Scientist: A histidine on a strand borders the hydrophobic patch of our target, PTS fructose transporter subunit IIA from Peptoniphilaceae.

The target sequence is: MAIITENGILLNQKFSNKKEVLRKLSELSVELGISSSKNEVFKSYVDRENEGLTGMMNNFAIPHAKSSSVKTAQILFIRNENDIEDWETLDESKVNLIISLLIPEDNNEEHLKLLANISRKLMNEENIEILKNAKTKDEILKLLSII

The starting minibinder is: SKTEEVVEKLKEALDTVNVDPSLRAGVDELLDEAKEAHRAGASRRNYLLAMAIIIILVYNILIEHGAEEALKKYPSKDLFKEAEQD

Colleague: The structures and binding outcomes are all computer predictions, not measurements.

Scientist: What happens with L to Y at position 49 of the binder, plus S to W at position 76?

Colleague: Predicted affinity is about the same, so the start remains the running best. Y49 trades target M56 for N58 and I128, while W76 reaches target G52, L53 and L90, without net benefit.

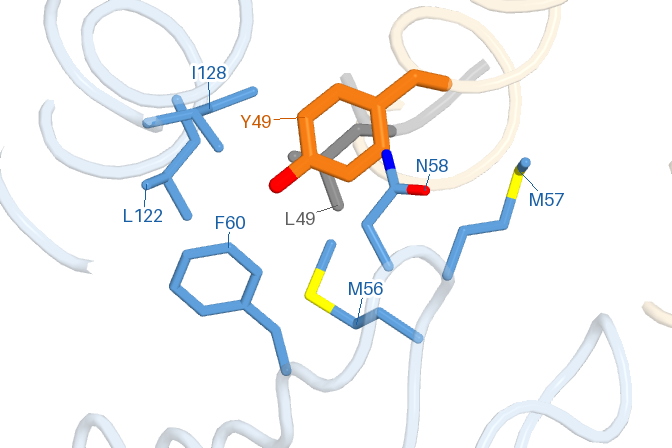
L to Y at position 49, old side chain gray and new orange, with target M56, F60 and I128 in blue. These views use one predicted model apiece and draw its polar contacts as dashes; the text goes by what most predictions agree on, which may be fewer bonds.

Scientist: And E to L at position 29, with E to I at position 64?

Colleague: Expected binding hardly changes. Either residue at 29 only grazes the target. Position 64 exchanges a salt bridge to target K66 for contact with N108 and L112, possibly an even trade.

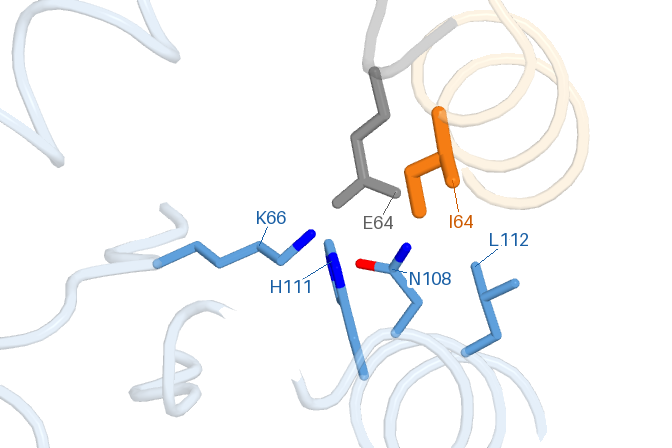
E to I at position 64, with target K66, N108 and L112.

Scientist: What about N to G at position 46?

Colleague: This variant is expected to be a far stronger binder and becomes the running best. N46's hydrogen bond to target E125 disappears, but binder S43 now supplies one, and R45 forms a salt bridge there. Removing the side chain probably lets these neighbours settle against the target.

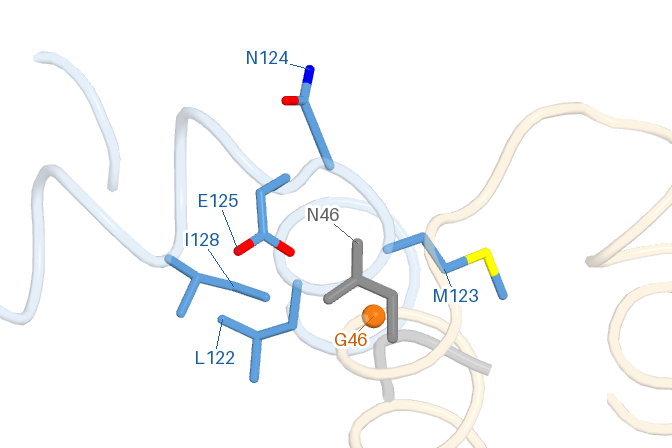
N to G at position 46, with target L122, M123 and E125.

Scientist: R to E at position 45?

Colleague: Predicted affinity is lower. Glutamate gains a hydrogen bond to target N58, but the salt bridge to E125 gives way to likely repulsion, and binder S43 loses its hydrogen bond.

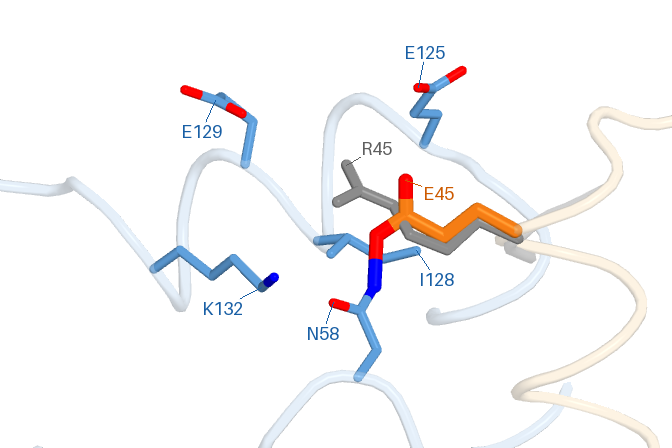
R to E at position 45, with target N58 and E125.

Scientist: G to F at position 46, together with I to L at position 53?

Colleague: A much weaker binder is expected. G46 lay beside target L122 and M123, and I53 against M56, L115, I118 and S119. The variant cannot be placed reliably, so contacts cannot explain the loss or assign blame.

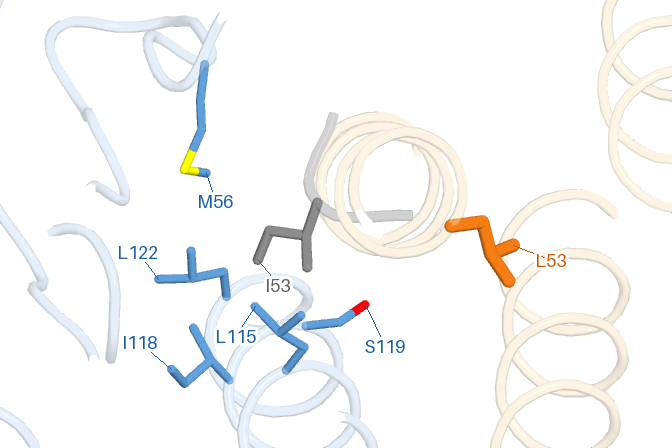
I to L at position 53, overlaid on the earlier design's pose, with target M56, L115 and I118.

Scientist: How does L to M at position 49 fare?

Colleague: It leaves predicted affinity essentially unchanged and isn't kept. Methionine retains leucine's hydrophobic target partners, M57, F60, L122 and I128, and adds M56.

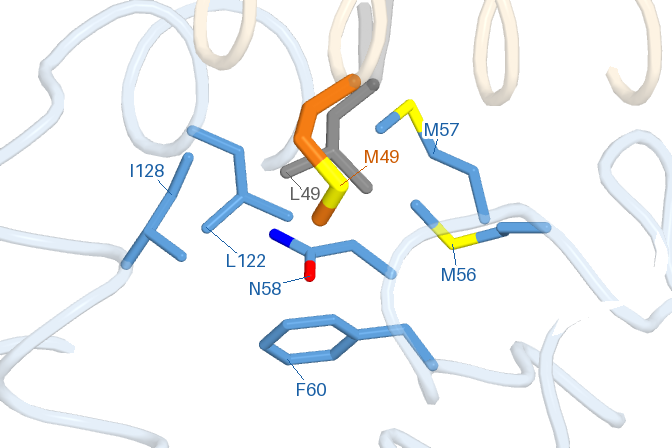
L to M at position 49, with target M56, M57 and F60.

Scientist: A to I at position 50, with I to F at position 53?

Colleague: Predicted affinity is far lower. Position 50 still meets target M123, and F53 adds target I62 and L122. The extra bulk may fit poorly, though the contacts show no clear cause.

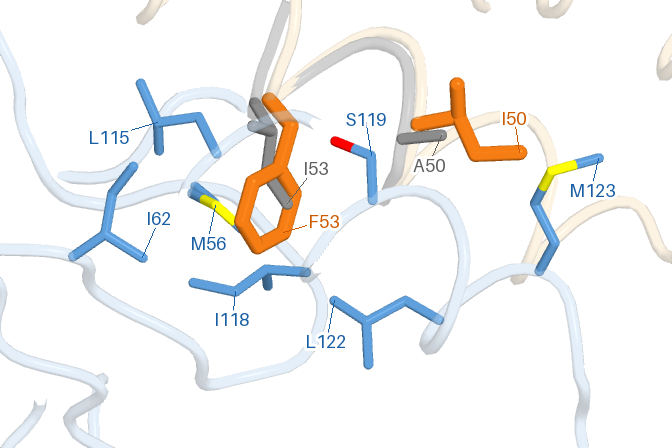
A to I at position 50 and I to F at position 53, with target I62, L122 and M123.

Scientist: And N to D at position 60?

Colleague: Predicted affinity is higher, making this the running best. Asparagine hydrogen-bonded to target R48 and H64. Aspartate keeps the H64 bond, adds one to H111 and forms a salt bridge with R48. A negative charge of similar size seems to suit this basic, polar corner.

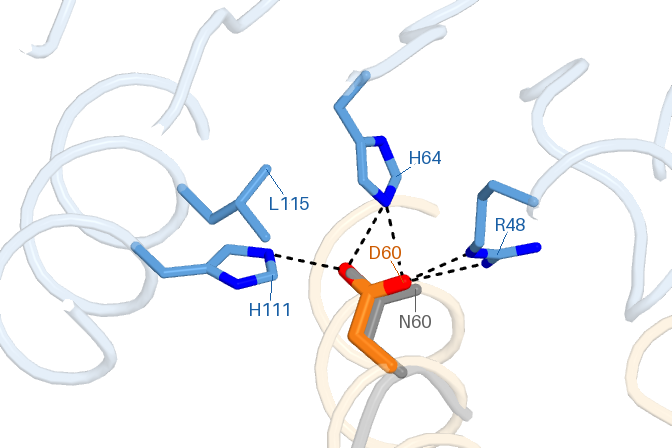
N to D at position 60, with target R48, H64 and H111.

Scientist: What of A to I at position 52, plus I to T at position 56?

Colleague: That pair is expected to make a much weaker binder. I52 adds target L90, but T56 loses target T54 and I62, keeping only M56. Smaller, polar threonine may cover this hydrophobic surface poorly, although either mutation could be responsible.

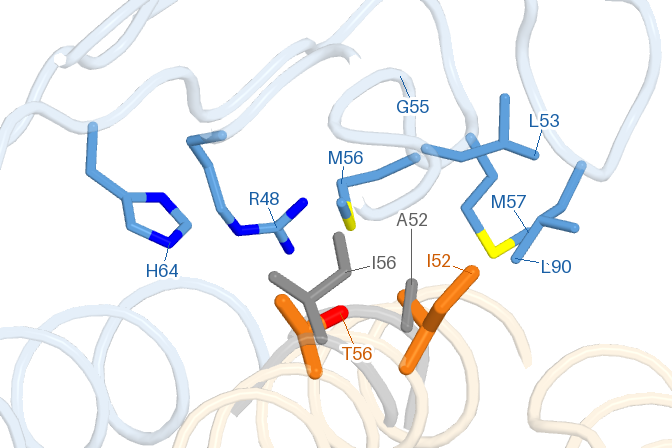
A to I at position 52 and I to T at position 56, with target M56 and L90.

Scientist: L to M at position 49, combined with I to L at position 56?

Colleague: A stronger binder is expected, and both mutations join the running best. M49 keeps leucine's partners, L56 trades target T54 for H64, and binder A50 gains a backbone hydrogen bond to target S119. Since M49 alone made little difference earlier, leucine's shape at 56 plausibly helps, but the two may cooperate.

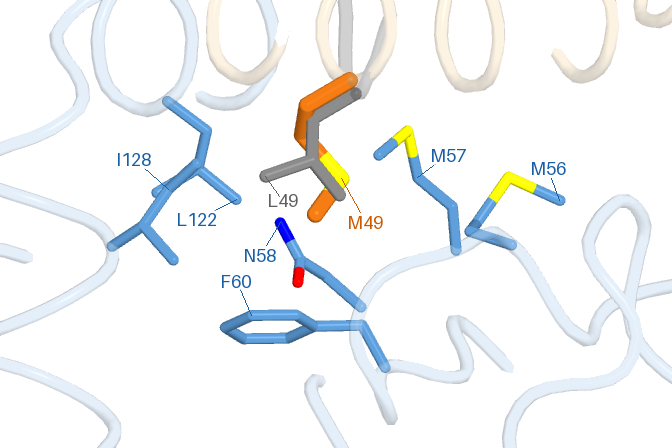
L to M at position 49, with target M57, F60, L122 and I128.

Scientist: What does I to F at position 53 do alone?

Colleague: It lowers predicted affinity sharply. The ring keeps isoleucine's partners and adds target M56, but binder A50 loses its hydrogen bond and M49 loses target I128. An oversized side chain may be displacing its neighbours.

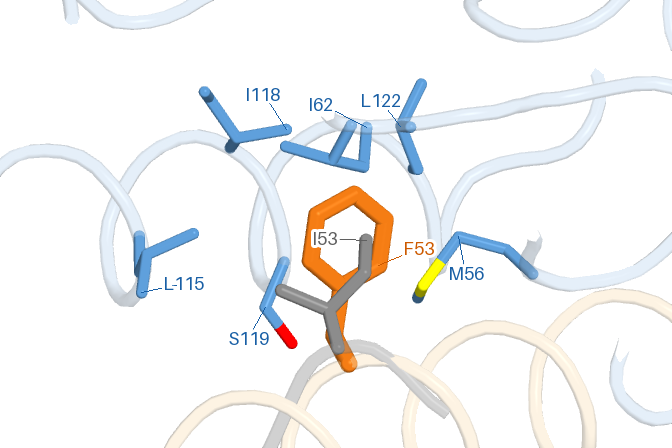
I to F at position 53, with target M56, I62 and S119.

Scientist: And I to E at position 53?

Colleague: Expect a far weaker binder. Glutamate hydrogen-bonds to the backbone of target S119, but loses L122 and sits among I62, L115 and I118. Burying a charge there probably costs more than the bond repays.

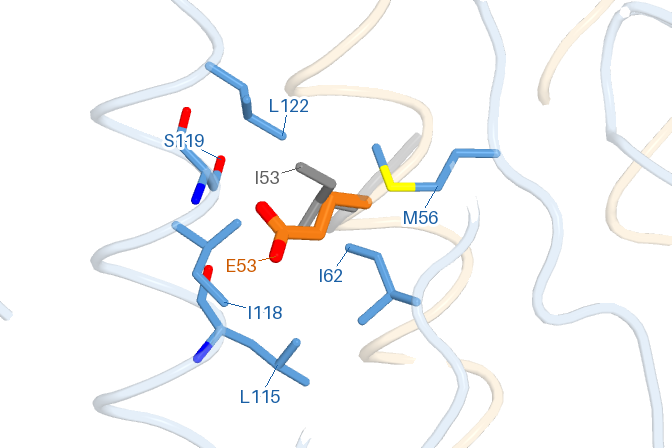
I to E at position 53, with target L115, I118 and S119.

Scientist: G to D at position 46?

Colleague: Predicted affinity is much lower. Where glycine made little contact, aspartate meets target M123 and brings negative charge near E125, while binder L30, A37 and S43 lose contacts. Crowding and repulsion may both contribute.

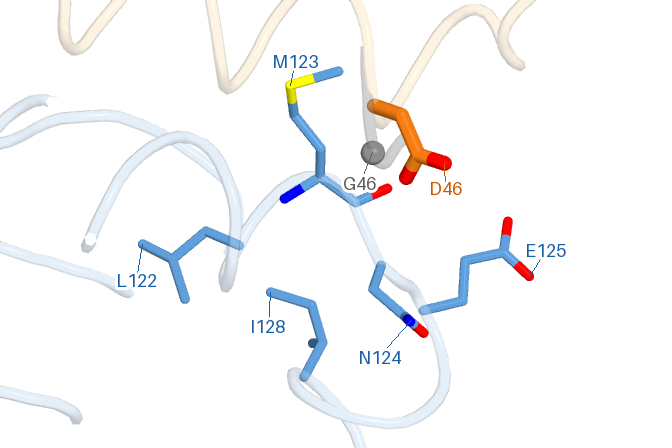
G to D at position 46, with target M123 and E125.

Scientist: How about L to R at position 23?

Colleague: Similar binding is predicted, so leucine stays. Arginine gives up target L112 and hydrogen-bonds to H111, but approaches positively charged K66. These effects may cancel.

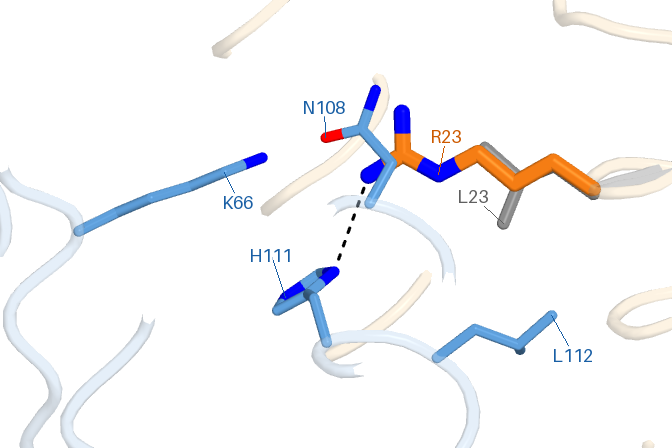
L to R at position 23, with target K66, H111 and L112.

Scientist: R to Y at position 45?

Colleague: The variant is expected to be a weaker binder. Tyrosine reaches target M57 and hydrogen-bonds to N58, but forfeits arginine's salt bridges to E125 and E129. As with glutamate, losing the positive charge seems costly.

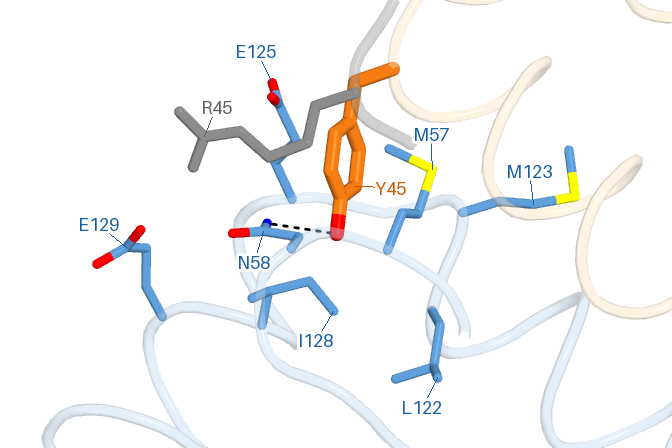
R to Y at position 45, with target N58, E125 and E129.

Scientist: And G to P at position 46?

Colleague: Here predicted affinity is lower. Proline rests against target M123 and E125, while binder L30, A37 and S43 again lose contacts. Even an uncharged side chain appears to obstruct this close approach.

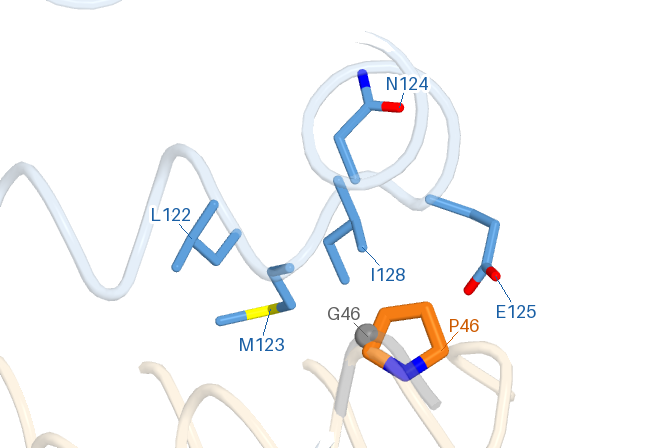
G to P at position 46, with target M123 and E125.

Scientist: Which design comes out best overall?

Colleague: The one carrying G46, M49, L56 and D60. Its interface is confidently modelled, and its predicted affinity is far higher than the start's.

Its sequence is: SKTEEVVEKLKEALDTVNVDPSLRAGVDELLDEAKEAHRAGASRRGYLMAMAIIILLVYDILIEHGAEEALKKYPSKDLFKEAEQD

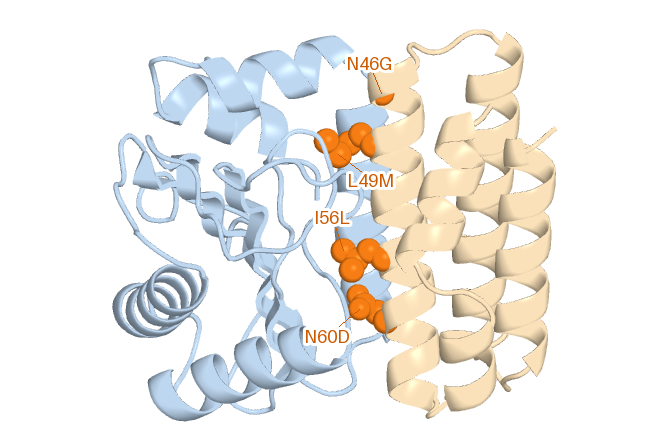
The final complex, target pale blue and binder pale orange, with side chains that differ from the start as orange spheres.

Scientist: So what does this target want from a binder?

Colleague: The predictions favor a helix with a hydrophobic middle and charges on either side. Binder I53 and L56 cover the patch around target M56, I62 and L115, while position 49 accepts leucine or methionine. On one side, binder R45 pairs with target E125 and E129, and G46 apparently leaves room for a close fit. On the other, binder D60 meets target R48, H64 and H111. Positions 23 and 64 seem more forgiving.

They argue against a side chain at 46, losing the positive charge at 45, an aromatic ring or acid at 53 and, less certainly, a small polar residue at 56. Matching shape and charge appears to matter more than touching additional target residues.